# A minibinder against an actinomycete SARP family transcriptional activator

The centre of this site is a leucine. It sits on a loop of the target, a DNA-binding SARP family transcriptional activator from Actinomycetes, and four side chains from two different helices of the binder meet on it. Proteins of this family commonly switch on antibiotic biosynthesis genes.

Target sequence: MESGDRPAMRVVLLGGFRLLAGDEQVTVSGGSERLLSFVALSGQAVPRTLMAGRLWPDRPERRAYASLRSALARLEDAGRRALDIAAGEVRLSQDARVDVEEARALARRVLDPGLATPARDLSADSVETLSVDLLPGWYDDWAVQEAEEWHQLRLHALEALADDFVAAGRFADAVAAAGVAVRAEPLRESSHAALIRAHLAEGNQAEALRDYERYEQLLEAEMGLRPTALVSDLVAGLRAVAQP

Starting design, a 63-residue minibinder: NEAQRKRDEREHRFLFEALYILKRQIRMLEAAGSGNEEELRELKREYKRYKRQYDAVERRLAQ

Modelled complex:
């Protein structure tokens, strides 16, 4: 008997929810999407009482539990295959994969201070993966919290990856990676520092200064703040020459 | 002179980070709407306190 004939399940959360059975995208209800996303983001078995309280936070405990029971009973076949449903807890099936967990693993490898970034990770594919938001537009508290944690993690990873590209002499890739981080959070000073370093390493002094001045203007307008030495030291020599 | 400027630069970075975090928290609560007015008032009070310290450090560094 071939136990490996059923399709592999993949829960996609980066860029929005999708469920794949093998290569085929499968449609599930919005309620099923929320349930699957919650379990996939948990990374471990979730007690049913905890799950019910998180998915229906505005209901009394008894009603929330009944809602979970109904939601589990109504799961589509593909959704049910993605889960391992036990009497007191729910977890992701051993056969199911989650894109954001792979993306988190990538980010953590890039950020590991004890290891050089693996050659396979020093790539445009890594930048593309780190460019995507988790469940954009979702407003459940648990989803918003996970999305904010991913946002911070991926921006740190993009900044580190940009510096790794500079060290490898891949300046266009460094500018692209840092540029993603700047566009995702335009007031984030460390992202501008990474972009400025990439421009300077490539010899593009005008671009480095232009980015600094754009950041300075935006920061003053939005926050009433001035750039710190983190970025101003990078362009100090250039600003002195450019002054009237 | 040099040691004092370095201490001021470190304080400047600390205050910058604190103000950045507080401003993001305030903007998030304002976007969420009503129901958290007390927390919002407390954050705005803390922001003003740090902003005064920041402005003082900025003036010292500008000299």
């Amino acid at each position: 008997m071939e136990s490996g004939d059923r399709p592999a399940m993949r829960v996609v959360l980066l860029g929005g929810f999708r469920l794949l059975a093998g290569d085929e995208q499968v449609t599930v209800s919005g309620g099923s999407e929320r349930l699957l996303s919650f379990v996939a983001l948990s990374g471990q078995a979730v007690p049913r009482t905890l799950m019910a309280g998180r998915l229906w936070p505005d209901r009394p405990e008894r009603r929330a539990y009944a809602s979970l029971r109904s939601a589990l009973a109504r799961l589509e076949d593909a959704g049910r295959r993605a889960l391992d449903i036990a009497a007191g807890e729910v977890r992701l099936s051993q056969d199911a994969r989650v894109d954001v967990e792979e993306a988190r693993a990538l980010a953590r490898r890039v950020l590991d201070p004890g290891l050089a970034t693996p050659a396979r990770d020093l790539s445009a594919d890594s930048v593309e993966t780190l460019s995507v938001d988790l469940l954009p537009g979702w407003y459940d508290d648990w989803a918003v919290q996970e999305a904010e944690e991913w946002h911070q993690l991926r921006l740190h990873a993009l900044e580190a990856l940009a510096d790794d590209f500079v060290a490898a002499g891949r300046f266009a890739d460094a500018v692209a990676a840092a540029g993603v981080a700047v566009r995702a959070e335009p007031l984030r000073e460390s992202s501008h520092a990474a972009l400025i370093r990439a421009h300077l390493a490539e010899g593009n002094q005008a671009e480095a200064l232009r980015d600094y001045e754009r950041y300075e203007q935006l920061l003053e307008a939005e926050m009433g703040l001035r750039p710190t030495a983190l970025v101003s030291d990078l362009v100090a020599g250039l600003r002195a020459v450019a002054q009237p | 002179n040099e040691a004092q400027r370095k201490r001021d630069e470190r304080e400047h970075r600390f205050l910058f980070e604190a103000l950045y975090i507080l401003k993001r928290q305030i903007r998030m609560l304002e976007a969420a709407g009503s129901g958290n007015e007390e927390e919002l008032r407390e954050l705005k009070r803390e922001y003003k306190r740090y902003k005064r310290q920041y402005d003082a450090v900025e003036r010292r560094l500008a000299q």

That leucine is the target's Leu225. Around it lie the target's Leu219, Met223 and Thr228, with the acidic residues Glu148, Glu185, Glu189 and Glu222 close by. The binder's helix 1 supplies Phe16, Leu19, Tyr20, Lys23 and Arg24, and its helix 2 adds Lys51, Tyr54 and Glu58.

No measured affinities stand behind anything below: the structures and the outcomes alike are computed. Each design is compared with the parent, meaning the best design so far.

## Tyr20→Asn

Tyr20 is on the binder's helix 1. It hydrogen-bonds to the target's Glu185 and rests against the target's Leu187, Arg188 and Met223. Per the model, Tyr20→Asn probably lowers affinity for the target, and by a large margin, so the parent stays. The new side chain has no reliable placement. Asparagine is small and polar, so it likely makes a poor partner for the target's leucine and methionine here.

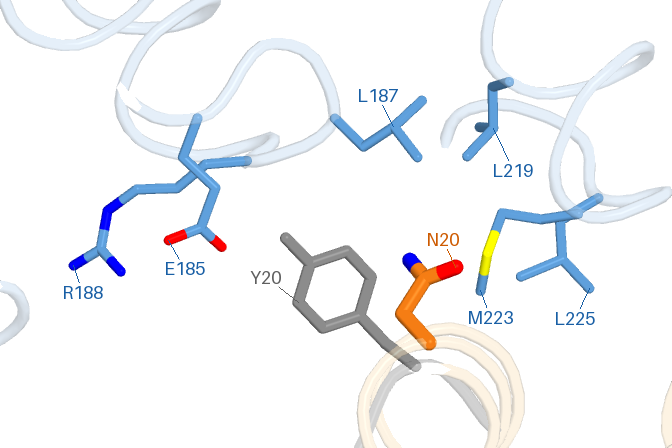
Tyr20→Asn laid onto the earlier design's pose, with the old side chain in gray, the new one in orange and target residues including Glu185, Leu187 and Met223 in blue. These views use one predicted model apiece and draw its polar contacts as dashes; the text follows the consensus of the predictions, so the two can differ.

## Phe16→Tyr

The binder's Phe16, also on helix 1, fills a patch formed by the target's Glu189, Leu219, Leu225 and Thr228. Introduce Phe16→Tyr and what you get is a predicted decline in binding, so the substitution is dropped. The model does not settle on a position for the tyrosine. The added hydroxyl probably brings unwelcome polarity to a mostly greasy spot.

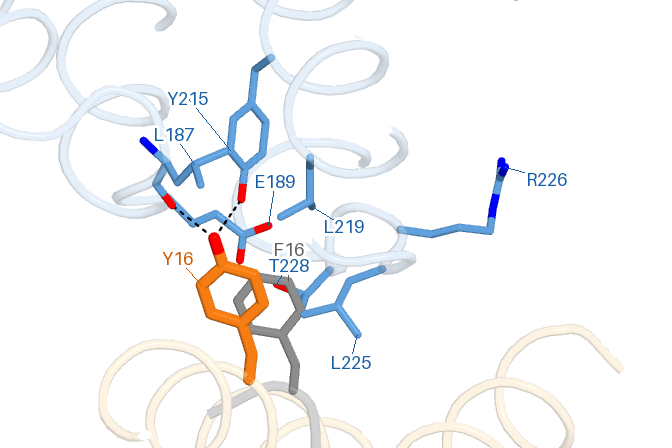
Phe16→Tyr beside the target's Glu189, Leu219, Leu225 and Thr228.

## Leu19→Lys

Leu19 of the binder lies against the target's Leu225. Entry note: the Leu19→Lys variant of this binder is predicted to bind the target far less tightly than the parent, which is kept. Where the lysine goes is unclear in the model. A charged side chain facing a leucine likely gives up the nonpolar contact that was there.

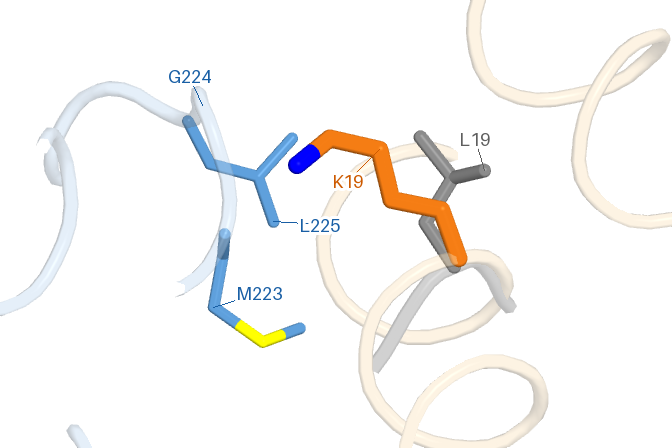
Leu19→Lys laid onto the earlier design's pose, near the target's Met223, Gly224 and Leu225.

## Phe16→Asn

This design returns to Phe16 and its contacts with the target's Glu189, Leu219, Leu225 and Thr228. Carrying Phe16→Asn, the binder is expected to attach to the target much less firmly, and the parent remains in place. No dependable contacts can be read for the asparagine. It is both smaller and more polar than phenylalanine, which probably leaves the target's leucines poorly covered.

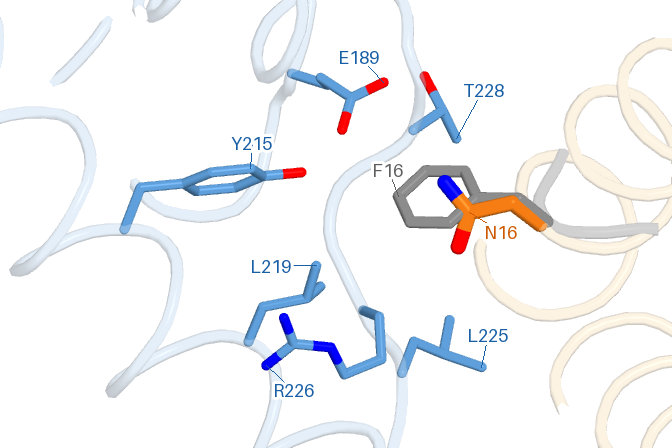
Phe16→Asn laid onto the earlier design's pose, with the target's Glu189, Leu219, Leu225 and Thr228.

## Tyr20→Trp

Tyr20 still has its hydrogen bond to the target's Glu185 and its contacts with the target's Leu187, Arg188 and Met223. Tyr20→Trp makes predicted binding much weaker, and it is not carried forward. The model is unsure of the tryptophan's position. The larger ring system may simply be too bulky for this spot.

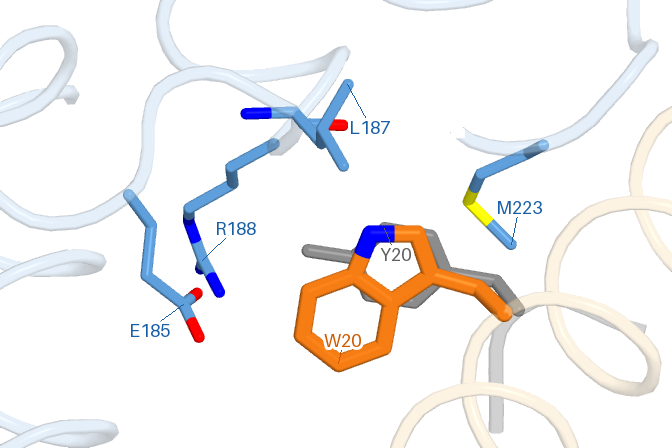
Tyr20→Trp near the target's Glu185, Leu187, Arg188 and Met223.

## Phe16→Leu

Phe16 of the parent touches the target's Glu189, Leu219, Leu225 and Thr228. Per the model, Phe16→Leu probably boosts affinity for the target by a large margin, and this design becomes the new parent. Leucine keeps all four contacts, while the binder's Tyr20 loses its contact with the target's Met223. The contact list therefore does not explain the gain, though a smaller nonpolar side chain may fit more comfortably.

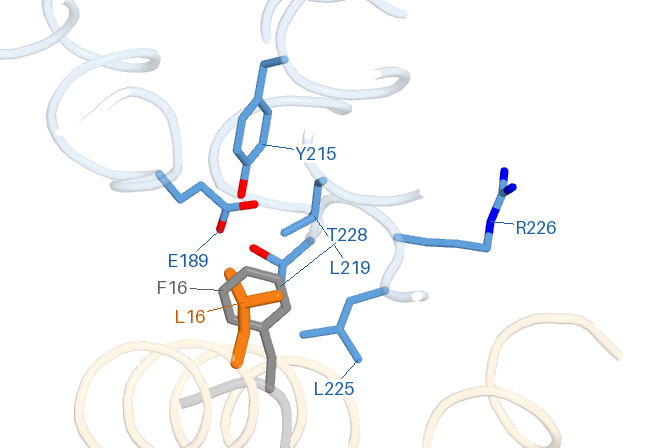
Phe16→Leu against the target's Glu189, Leu219, Leu225 and Thr228.

## Leu16→Val + Leu19→Asn

Two neighbours on the binder's helix 1 change together. Leu16 covers the target's Glu189, Leu219, Leu225 and Thr228, and Leu19 meets the target's Leu225. Introduce Leu16→Val + Leu19→Asn and what you get is a large predicted decline in binding, so the parent stands. Neither new side chain is placed with confidence. The pair removes nonpolar bulk and adds a polar group near Leu225, but the share of each substitution cannot be separated.

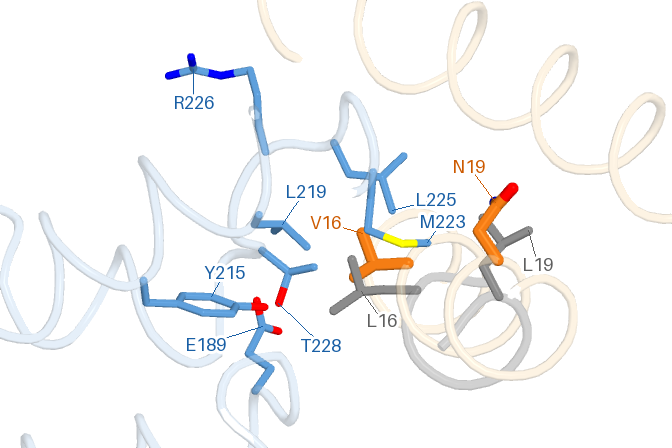
Leu16→Val and Leu19→Asn near the target's Leu219, Met223, Leu225 and Thr228.

## Arg13→Asn

Arg13, near the start of the binder's helix 1, lies along the target's Thr228 and Leu230. Entry note: the Arg13→Asn variant of this binder is predicted to bind the target far less tightly than the parent, so Arg13 is retained. The asparagine's position is too uncertain to interpret. It is much shorter than arginine, so it may not reach the same surface.

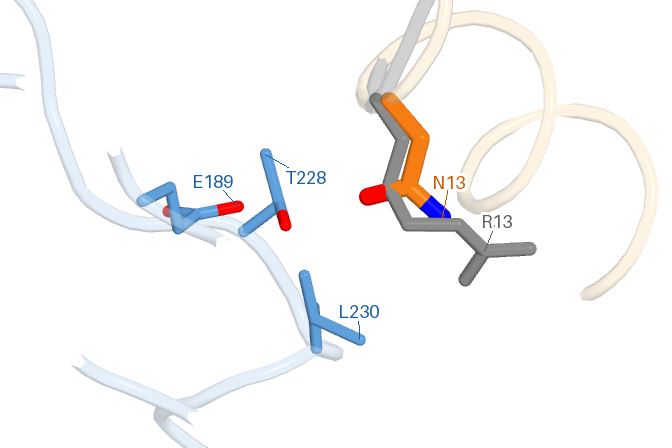
Arg13→Asn laid onto the earlier design's pose, with the target's Glu189, Thr228 and Leu230.

## Glu9→Ala + Leu16→Phe

The binder's Glu9 touches the target's Ala229, and Leu16 holds its four contacts with the target's Glu189, Leu219, Leu225 and Thr228. Carrying Glu9→Ala + Leu16→Phe, the binder is expected to attach to the target much less firmly, and the parent is unchanged. Ala9 has no lasting contact with the target. Phe16 recovers all four of leucine's, and the binder's Tyr20 and Tyr47 each gain one at the target's Met223. Contacts do not account for the drop. The earlier Phe16→Leu comparison shows that phenylalanine here is enough to cost a lot, leaving the effect of Glu9→Ala unknown.

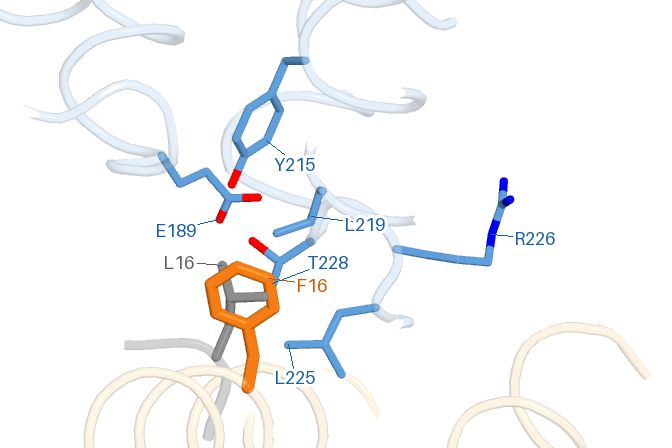
The Leu16→Phe part of this design, with the target's Glu189, Leu219, Leu225 and Thr228.

## Arg24→Gln

Arg24 on the binder's helix 1 forms salt bridges with the target's Glu148 and Glu185. Arg24→Gln makes predicted binding much weaker, and the arginine is kept. The glutamine holds no steady contact with the target, and the binder's Tyr20 also loses the target's Arg188. Glutamine carries no charge, so the loss of both salt bridges is the likely reason.

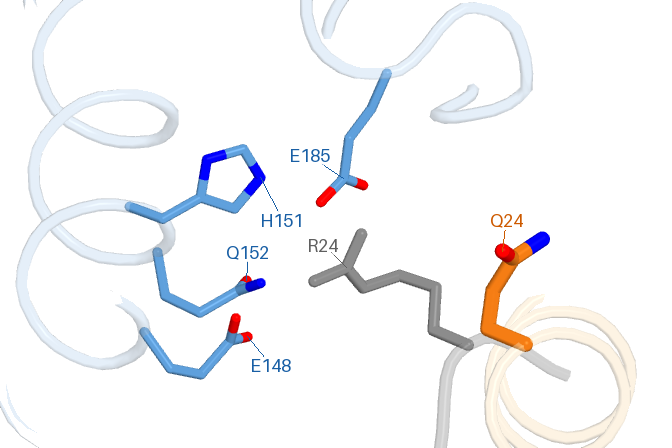
Arg24→Gln near the target's Glu148, His151, Gln152 and Glu185.

## Tyr54→Val

On the binder's helix 2, Tyr54 rests on the target's Leu225 and hydrogen-bonds to the backbone of the target's Arg226. Per the model, Tyr54→Val probably lowers affinity for the target by a large margin, so the parent stays. The valine cannot be placed reliably. Its side chain is unable to hydrogen-bond and is smaller than tyrosine's, which probably costs both interactions.

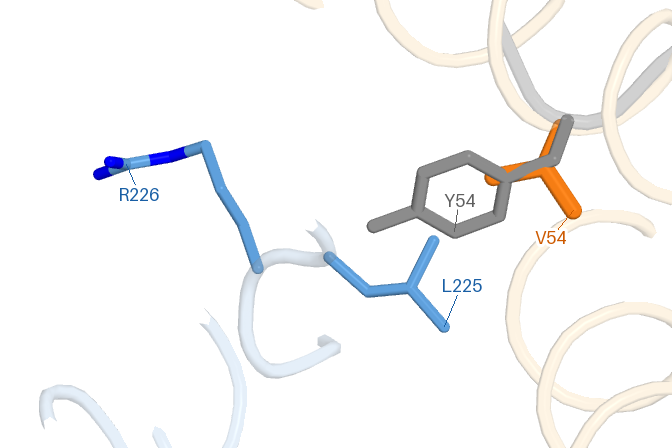
Tyr54→Val laid onto the earlier design's pose, with the target's Leu225 and Arg226.

## Leu19→Gly + Glu58→Met

Leu19 sits on the target's Leu225, and Glu58, on the binder's helix 2, lies against the target's Arg226. Introduce Leu19→Gly + Glu58→Met and what you get is a large predicted decline in binding, so neither substitution is kept. Gly19 makes only marginal contact with the target's Met223, while Met58 stays against Arg226. The binder's His12 gains a hydrogen bond to the backbone of Arg226, but its Leu16 loses the target's Leu225. Losing the leucine side chain is a plausible cause, though the two changes are not separated.

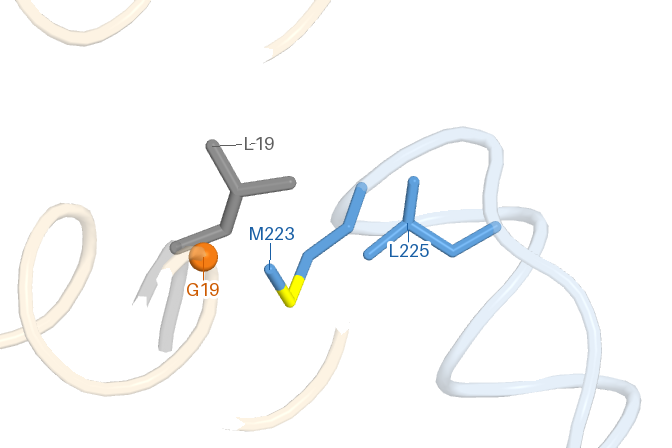
The Leu19→Gly part of this design, with the target's Met223 and Leu225.

## Lys23→His

In the parent, the binder's Lys23 hydrogen-bonds to the backbone of the target's Glu222 and touches the target's Met223. Entry note: the Lys23→His variant of this binder is predicted to bind the target more tightly than the parent, and it becomes the new parent. His23 keeps Met223 but not the hydrogen bond. Contacts alone do not explain the gain, although an aromatic ring may suit the methionine.

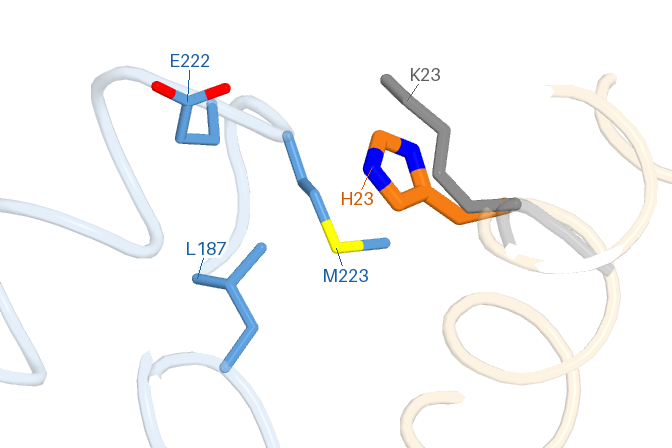
Lys23→His near the target's Leu187, Glu222 and Met223.

## Glu58→Lys

Glu58 of the binder lies against the target's Arg226. Carrying Glu58→Lys, the binder is expected to attach to the target with about equal firmness, so the parent is not replaced. Lys58 still touches Arg226, and the binder's Leu16 loses the target's Leu219. Reversing the charge beside an arginine might be expected to hurt, so this contact probably matters little.

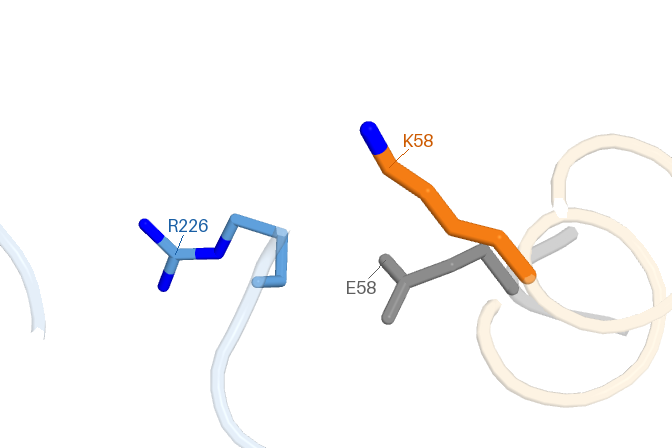
Glu58→Lys beside the target's Arg226.

## Tyr20→Val + Arg27→Lys

Tyr20 hydrogen-bonds to the target's Glu185 and also touches the target's Leu187 and Arg188. Arg27, further along the binder's helix 1, has only a fleeting contact with the target's Glu222. Tyr20→Val + Arg27→Lys makes predicted binding stronger, and both substitutions go into the new parent. Val20 meets the target's Leu187 and Met223, Lys27 has no steady contact, and the binder's Arg24 gains the target's His151. A compact nonpolar side chain plausibly suits Leu187 and Met223, but the two substitutions are never tested apart.

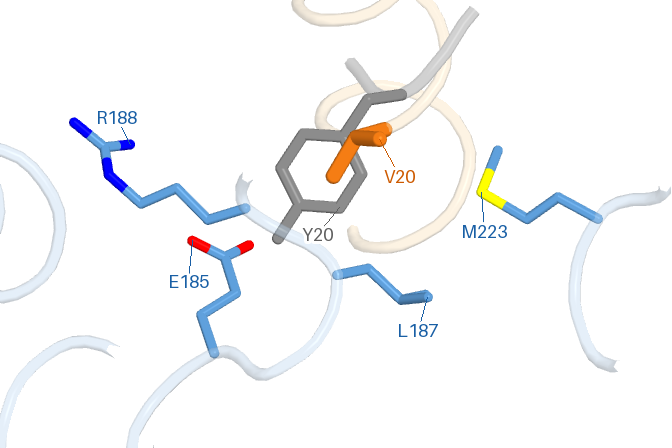
The Tyr20→Val part of this design, with the target's Glu185, Leu187, Arg188 and Met223.

## Arg13→Gln

The binder's Arg13 lies against the target's Thr228 and Leu230. Per the model, Arg13→Gln probably does not alter affinity for the target to any real degree, and the parent keeps its arginine. Gln13 holds Leu230 but gives up Thr228. Glutamine is longer than asparagine, which may be why it is tolerated here.

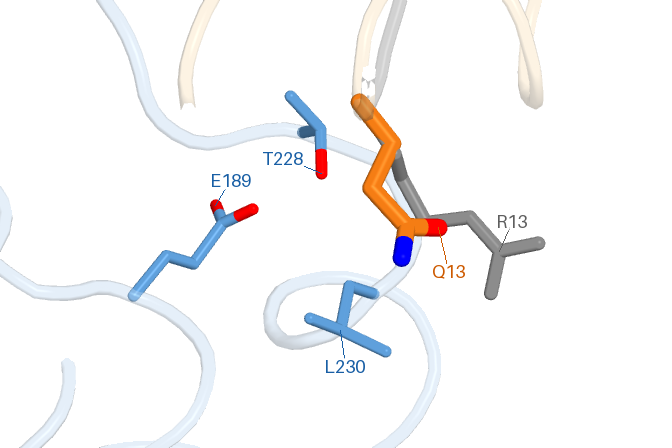
Arg13→Gln with the target's Glu189, Thr228 and Leu230.

## Val20→Ala

Val20 of the binder touches the target's Leu187 and Met223. Introduce Val20→Ala and what you get is a predicted decline in binding, so valine stays. Ala20 reaches Leu187 but no longer Met223. The smaller side chain likely leaves too little nonpolar surface.

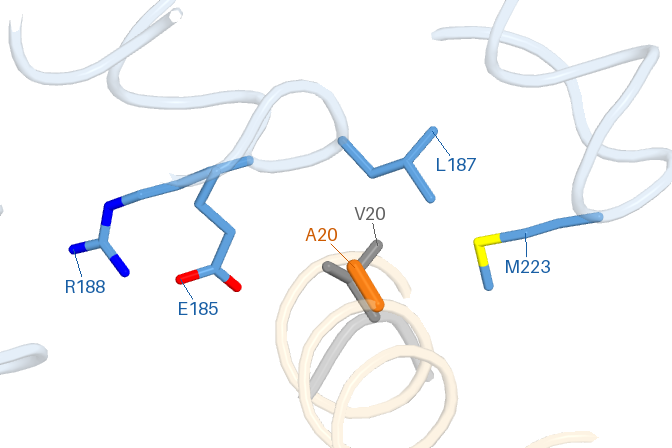
Val20→Ala near the target's Glu185, Leu187, Arg188 and Met223.

## Glu17→Asp

Glu17, on the binder's helix 1, has no steady contact with the target. Entry note: the Glu17→Asp variant of this binder is predicted to bind the target about as tightly as the parent, which remains the best. Asp17 comes near the target's Glu189, a like charge, and the binder's Arg24 loses its salt bridge with the target's Glu185. Neither change seems to weigh much in the prediction.

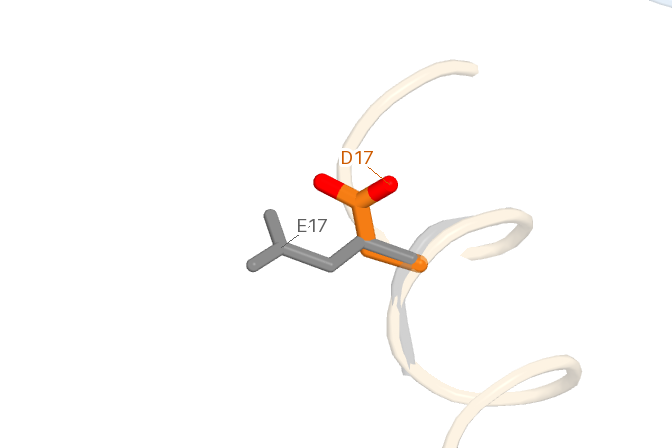
Glu17→Asp on the binder, with no target residue close enough to be drawn.

## The final design

The best design overall is the parent left standing after Glu17→Asp. It differs from the start by Phe16→Leu, Tyr20→Val, Lys23→His and Arg27→Lys, and is predicted to bind far better than the start.

Final design: NEAQRKRDEREHRFLLEALVILHRQIKMLEAAGSGNEEELRELKREYKRYKRQYDAVERRLAQ

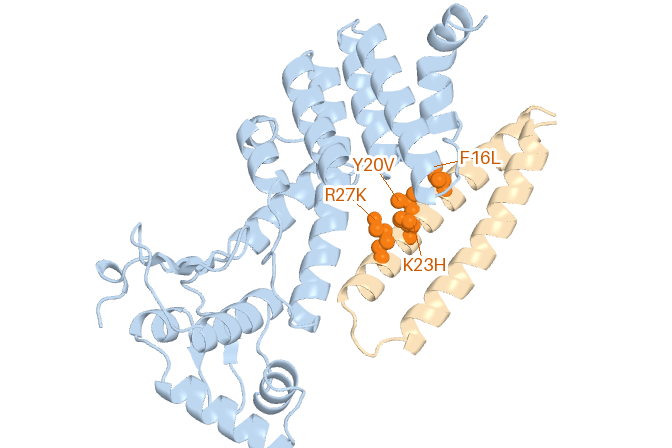
The whole final complex, with the target in pale blue, the binder in pale orange and the side chains that differ from the start as orange spheres.

## What this target wants from a binder

The predictions favor a compact nonpolar strip on helix 1, facing the target's Leu187, Leu219, Met223 and Leu225. At position 16, leucine is preferred; phenylalanine, tyrosine and asparagine all fare worse, and valine is tested only alongside a change at 19. Position 19 also favors leucine: lysine alone is very costly, and asparagine and glycine appear only in paired designs that fall far behind. At position 20, valine does well together with Lys27, while alanine seems too small. Asparagine and tryptophan fail there against the original tyrosine.

Around that strip, position 24 needs a positive charge for the target's Glu148 and Glu185, and neutral glutamine is a poor substitute. Position 54 favors tyrosine, which combines a ring against Leu225 with a hydrogen bond to the backbone of Arg226. Position 23 prefers histidine to lysine, for reasons the contacts leave open. Position 13 accepts arginine or glutamine but not the shorter asparagine.

Positions 17 and 58 tolerate the single changes tried, so they look like freer places to adjust other properties. The separate effects of Glu9→Ala and Arg27→Lys remain unknown. Above all, the predictions advise against polar or oversized side chains in the nonpolar strip, and against giving up the charge at position 24.